User: Which surface of the target, an anti-sigma factor antagonist from Planctomycetota, does this minibinder cover?

Target: MPKRRRDVEFKEQKVGAVLVLRPEGPLKADSAEDLKNRMTQAMGESLGRCVLDASAIQFIDSRGLETLLEINEAVAQTGHLLKLCGANETVREVLDLTQLAAQFEQFPDVSSAVRSFL

Starting binder: GLQEAQELLERGGLTLEEAEAILEEVVEAYKVARAEFLEAVKDPNSSPEEVAAAEETYNQVRDLKFLYAIEIRKLKREAAQ

Computed backbone of the complex, before any changes:
Amino acid sequence: MPKRRRDVEFKEQKVGAVLVLRPEGPLKADSAEDLKNRMTQAMGESLGRCVLDASAIQFIDSRGLETLLEINEAVAQTGHLLKLCGANETVREVLDLTQLAAQFEQFPDVSSAVRSFL
Amino acid sequence: GLQEAQELLERGGLTLEEAEAILEEVVEAYKVARAEFLEAVKDPNSSPEEVAAAEETYNQVRDLKFLYAIEIRKLKREAAQ
Repeated sequence: MPKRRRDVEFKEQKVGAVLVLRPEGPLKADSAEDLKNRMTQAMGESLGRCVLDASAIQFIDSRGLETLLEINEAVAQTGHLLKLCGANETVREVLDLTQLAAQFEQFPDVSSAVRSFL
Repeated sequence: GLQEAQELLERGGLTLEEAEAILEEVVEAYKVARAEFLEAVKDPNSSPEEVAAAEETYNQVRDLKFLYAIEIRKLKREAAQ
């Protein structure tokens, strides 16, 4: 089915032993599923040293929020909290109001999030 | 309940304090509905009808949680004007 090749785009980079994933666009049902799948792989490849860079997420809906919870639950099995950086004010406020913010470690940028593993 | 929280949101006119209090109740209902849905999925004795009903409740509460968060954000911005 070629339709799935047009879902979400995201960038990946490795900073030392840390894998940084940056989804680009809104975090909604299809893009959230792709992110969850890649985050699961990244946790295995990096032994749990992953950062989610939210700087290119313009919008998040209820399905996107649910996926962040599921990713965080998977990350917790590695002994880490999900490290989130670069979220805009709208995303941060929704995370606070839905009681998800306390479950993550939040950082202003990639550099600070990566350093938190040291 | 869940239906009352949904009707109050649709009607409009909630104060910030009222919406915040209701969201706290909706978040707790969400946790319960999610746990019940996940249990129904993994229990081999659950009927398809039981799983579908639990999923519907979970989806409704999940979406309502988000909608209340959006409403509260809107109310806070209006109060800052």

Expert: It covers a mostly helical surface formed by two stretches of the target, Ile60 to Glu73 and Thr90 to Gln99, where glutamates mix with hydrophobic side chains. The binder meets it with its second and third helices. All structures and binding outcomes here come from computation rather than experiment.

User: Taking the best design so far as the baseline at each step, what does Val27Ile do in the binder's second helix?

Expert: The variant is predicted to bind more tightly and becomes the baseline. Valine rests against the target's Gln99, while isoleucine also reaches Thr98, so its extra carbon probably improves the fit.

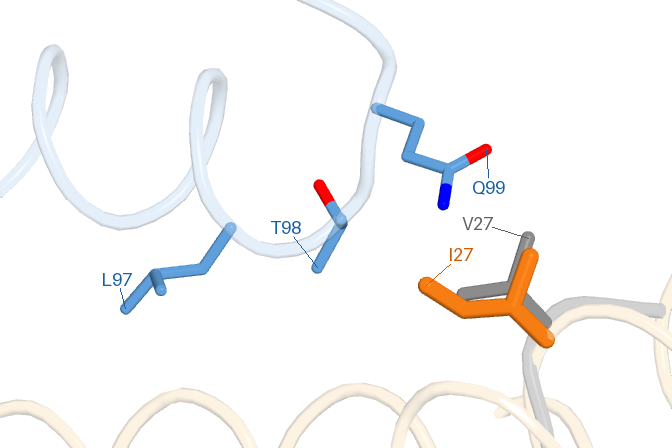
Val27Ile, with the old side chain in gray, the new one in orange, and target Leu97, Thr98 and Gln99 in blue. Here and below, any dashes link polar atoms that lie close in one sampled model; a bond that most other predictions lack is treated as absent in the text.

User: What about Leu23Phe, a turn earlier?

Expert: It is a far poorer predicted binder. Leucine lies against the target's Leu97, and with phenylalanine no reliable bound arrangement emerges. The rigid ring may be too bulky there.

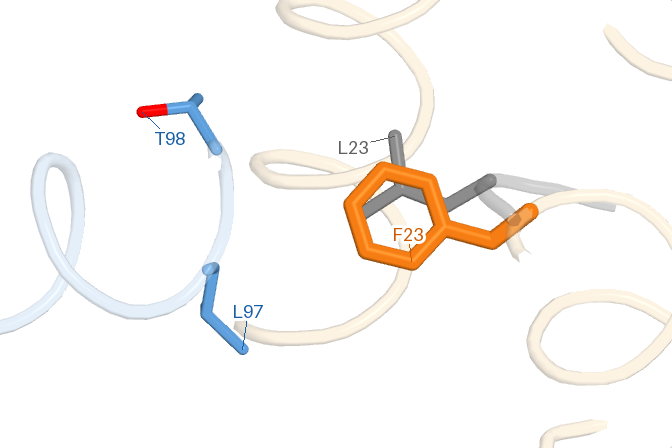
Leu23Phe beside target Leu97 and Thr98.

User: And Phe66Gln, in the third helix?

Expert: That mutation is computed to be highly unfavorable. The ring contacts target Ile60, Asp61, Ser62 and Val94, a broad patch that polar glutamine presumably cannot cover. The variant's placement is uncertain.

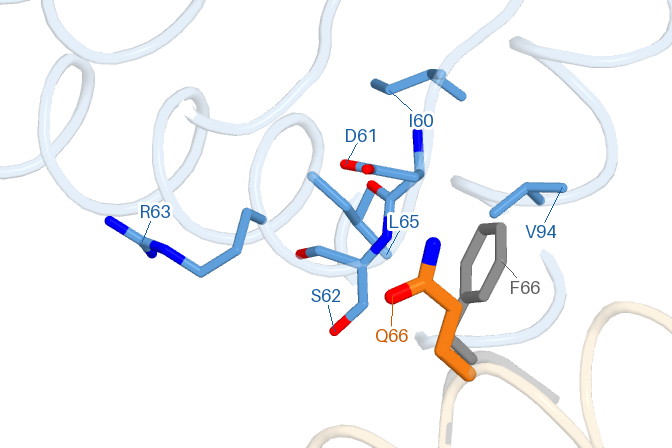
Phe66Gln overlaid on the baseline pose, near target Ile60, Asp61, Ser62 and Val94.

User: How does Phe66Trp compare with the baseline?

Expert: It is predicted to bind more weakly. Tryptophan hydrogen-bonds to the target's Ile60 backbone, keeps Asp61 and Ser62, and touches Leu65 instead of Val94. The new bond apparently does not make up for the altered packing.

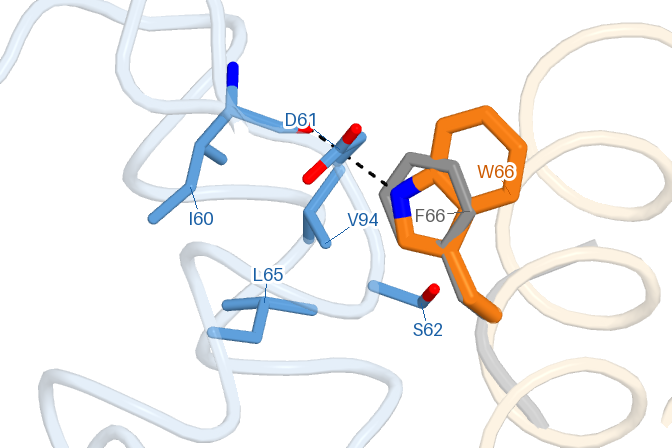
Phe66Trp among target Ile60, Asp61, Ser62, Leu65 and Val94.

User: What happens with Tyr30Phe, in the second helix?

Expert: By the model, this variant is much less likely to bind. Tyrosine leans on the target's Glu66 and hydrogen-bonds to it. Removing just the hydroxyl leaves no convincing complex, which suggests that this bond matters.

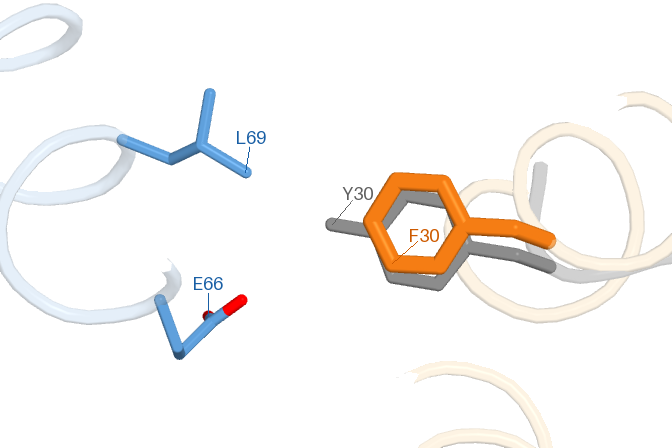
Tyr30Phe near target Glu66 and Leu69.

User: What does Phe66Asp do?

Expert: A far weaker binder is expected, with no dependable docking. Aspartate is short and charged, so it would likely pay to shed water while replacing little of the ring's contact with target Ile60 and Val94.

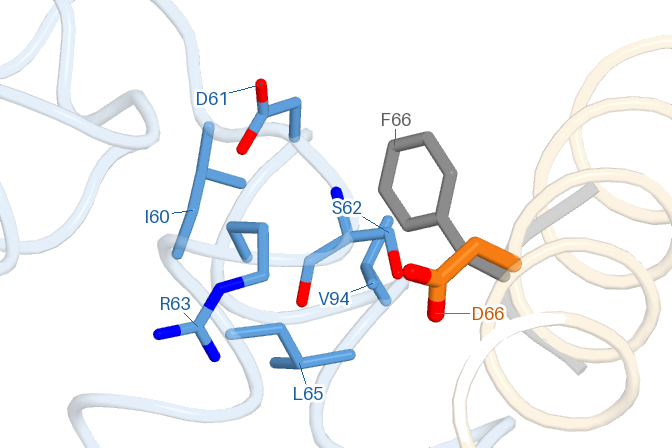
Phe66Asp superimposed on the baseline pose, with target Ile60, Asp61, Ser62 and Val94.

User: And Leu23Thr?

Expert: It is predicted to bind much more weakly, and its position on the target is unresolved. Threonine may be too short and polar to cover the target's Leu97. Together with the phenylalanine result, this points to a need for a medium-sized hydrophobic side chain.

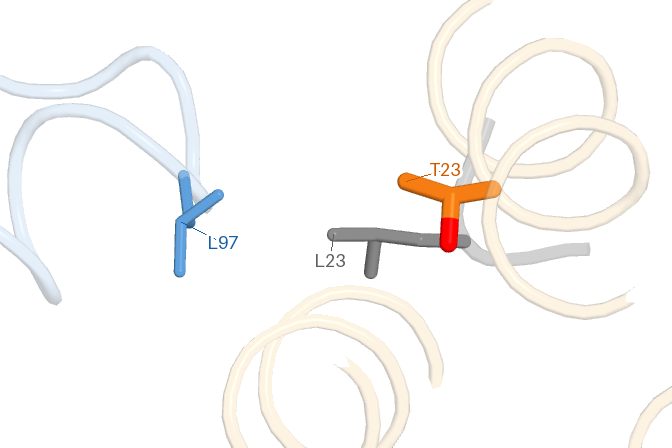
Leu23Thr next to target Leu97.

User: How does Tyr58Arg fare, in the third helix?

Expert: It makes a much poorer predicted binder. Tyr58 both touches and hydrogen-bonds to the target's Glu66. Arginine could in principle pair with that acid, yet no clear binding mode appears, so the ring's shape and hydroxyl placement may count for more than charge.

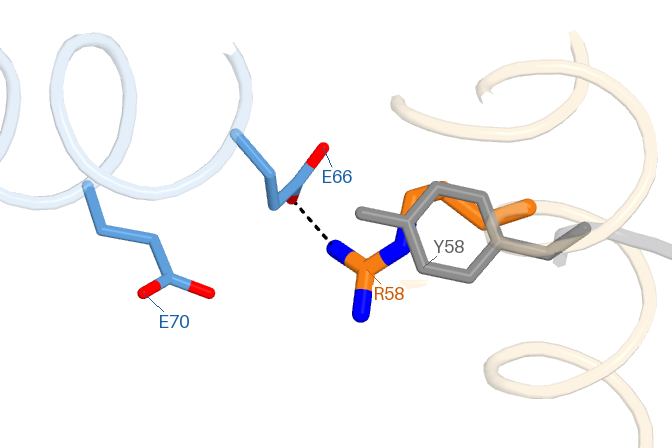
Tyr58Arg with target Glu66 and Glu70.

User: What about Phe66Leu?

Expert: This is computed to be strongly unfavorable. The binder shifts, and leucine keeps target Asp61 and Ser62, gains Leu65, and loses Ile60 and Val94. Hydrophobicity alone seems insufficient without phenylalanine's reach and flat shape.

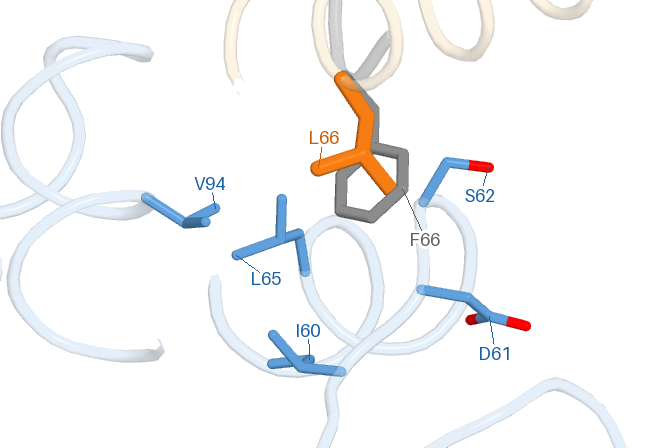
Phe66Leu amid target Ile60, Asp61, Ser62, Leu65 and Val94.

User: What comes of Ala69Gln, also in the third helix?

Expert: Binding becomes far less likely, by the model. Alanine's methyl group sits against the target's Leu97, probably with little room for a long polar side chain. The variant cannot be placed reliably.

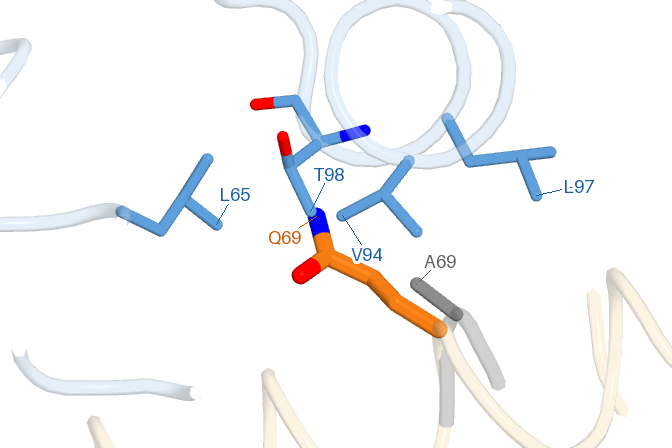
Ala69Gln laid over the baseline pose, near target Leu65, Val94, Leu97 and Thr98.

User: And Ala69Pro?

Expert: It is expected to be a much weaker binder, and no trustworthy complex results. Proline is compact but lacks the backbone hydrogen that a helix uses for bonding, so it may distort the segment facing the target's Leu97.

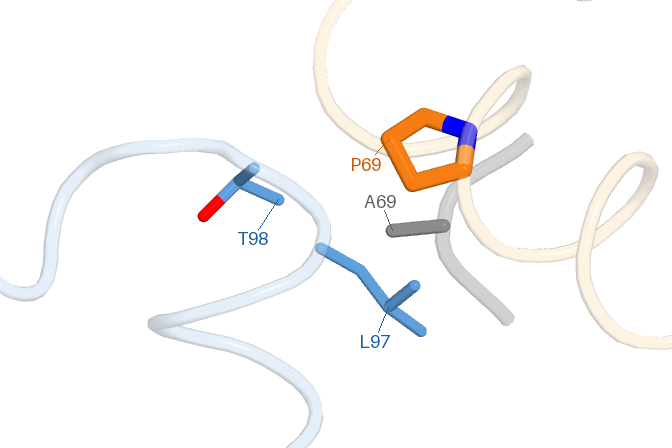
Ala69Pro beside target Leu97 and Thr98.

User: What does Lys76Glu do, farther along that helix?

Expert: The variant is predicted to bind far more weakly, with no settled orientation. Lysine only grazes the target's Leu97, so the contacts do not explain this. One possibility is that reversing the charge is costly near an acidic surface.

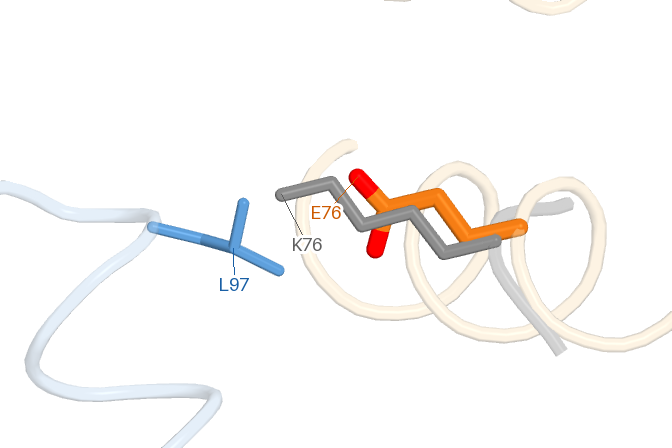
Lys76Glu near target Leu97.

User: How about Ala69Met?

Expert: It is a far poorer predicted binder, without a credible docked structure. Methionine is hydrophobic and suits helices, which strengthens the inference that space beside the target's Leu97 is tight.

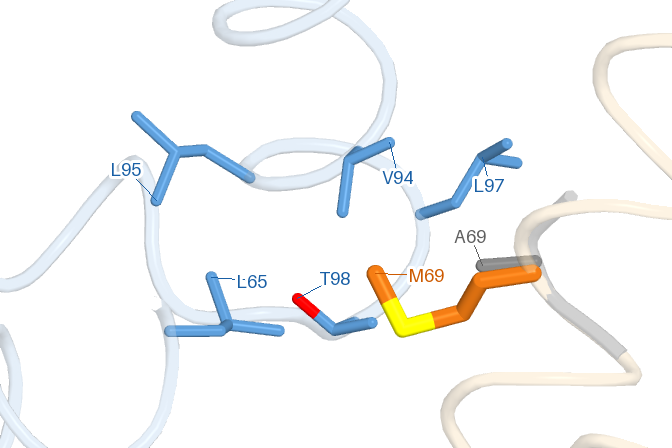
Ala69Met mapped onto the baseline pose, among target Leu65, Val94, Leu95, Leu97 and Thr98.

User: What is the effect of Arg34Asp, in the second helix?

Expert: The mutation is computed to be very unfavorable. Arginine forms salt bridges with target Glu66 and Glu73 and lies along Leu69. Aspartate would probably repel those acids, although the variant's own contacts cannot be assigned.

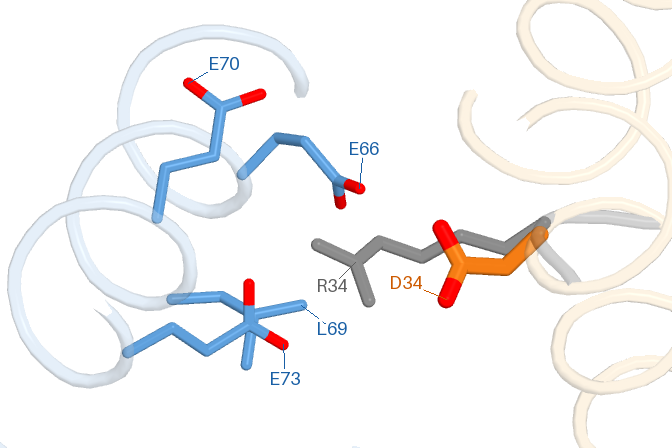
Arg34Asp overlaid on the baseline pose, with target Glu66, Leu69, Glu70 and Glu73.

User: And Ile70Gln, in the third helix?

Expert: This variant is expected to be a stronger binder, so Gln70 joins Ile27 in the baseline. Both side chains only brush the target's Val94, leaving the gain unexplained by contacts. A polar residue may simply suit the rim of the interface.

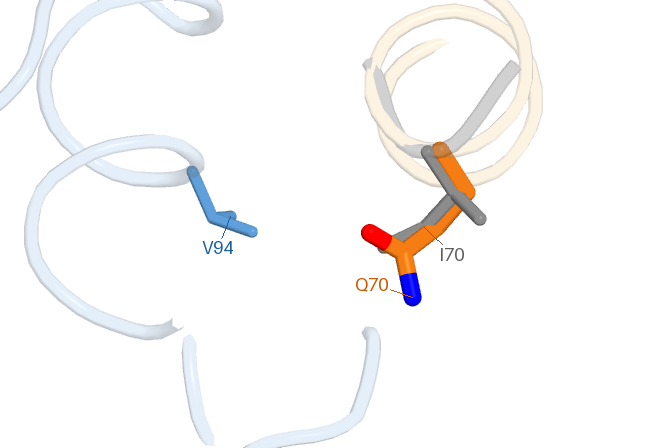
Ile70Gln next to target Val94.

User: What does Ile27Val do on that baseline?

Expert: The reversal is predicted to bind more weakly, so Ile27 stays. Here valine and isoleucine both contact target Thr98 and Gln99. Isoleucine's advantage may therefore lie in filling the space more fully, rather than just in reaching Thr98.

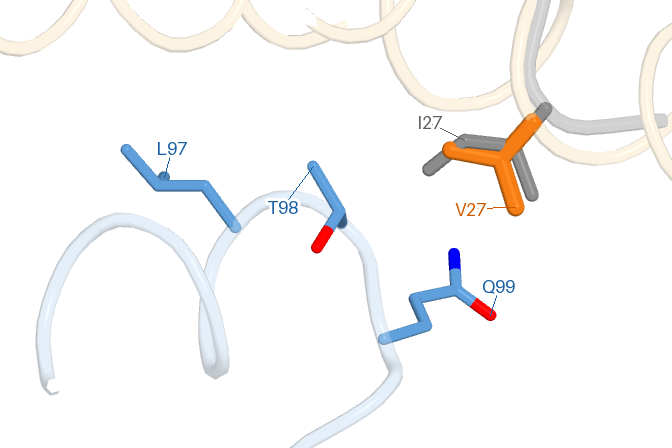
Ile27Val beside target Leu97, Thr98 and Gln99.

User: And Leu23Phe, with Gln70 now present?

Expert: Again it is much less likely to bind, by the model. Replacing the leucine that meets the target's Leu97 leaves the complex poorly defined, consistent with the ring fitting badly in either background.

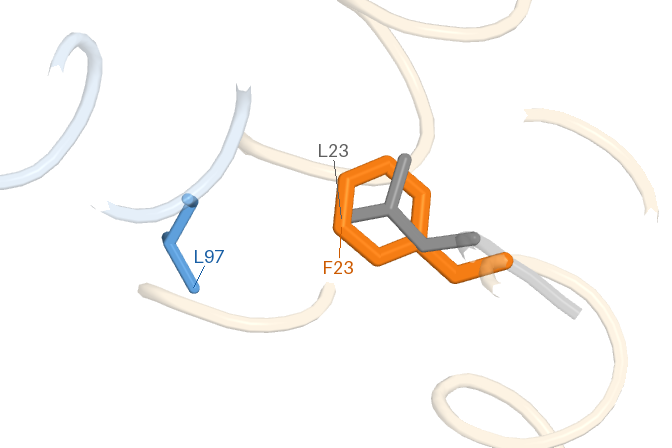
Leu23Phe with target Leu97.

User: Which design comes out best, and what does this target want?

Expert: The best is Val27Ile+Ile70Gln, a far better predicted binder than the starting design, with a confidently modelled interface.

Its sequence is: GLQEAQELLERGGLTLEEAEAILEEVIEAYKVARAEFLEAVKDPNSSPEEVAAAEETYNQVRDLKFLYAQEIRKLKREAAQ

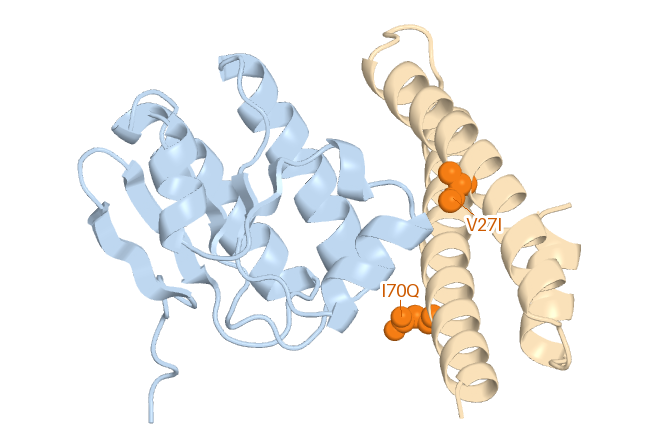
The whole complex, with the target in pale blue, the binder in pale orange, and the Val27Ile+Ile70Gln side chains as orange spheres.

Around the target's Glu66 and Glu73, the predictions favor hydrogen-bond donors and a well-placed positive charge: tyrosines at binder positions 30 and 58, and arginine at 34. For the patch between target Ile60 and Val94, they prefer phenylalanine at binder position 66 to the larger, smaller, polar and charged alternatives tried.

Along target Leu97 to Gln99, they favor hydrophobic side chains of closely matched size, with the binder carrying leucine at 23, isoleucine at 27 and alanine at 69. At the binder's rim, glutamine is preferred at 70 and lysine at 76. Binder Arg62 and Asp63 also hydrogen-bond to target Ser62, and binder Lys65 and Arg73 form salt bridges with target Glu66 and Glu93 respectively, though no step tests their importance.

The predictions argue against adding bulk or proline at binder position 69, placing a ring or a short polar residue at 23, giving up either tyrosine's hydroxyl, or introducing an acid at 34, 66 or 76.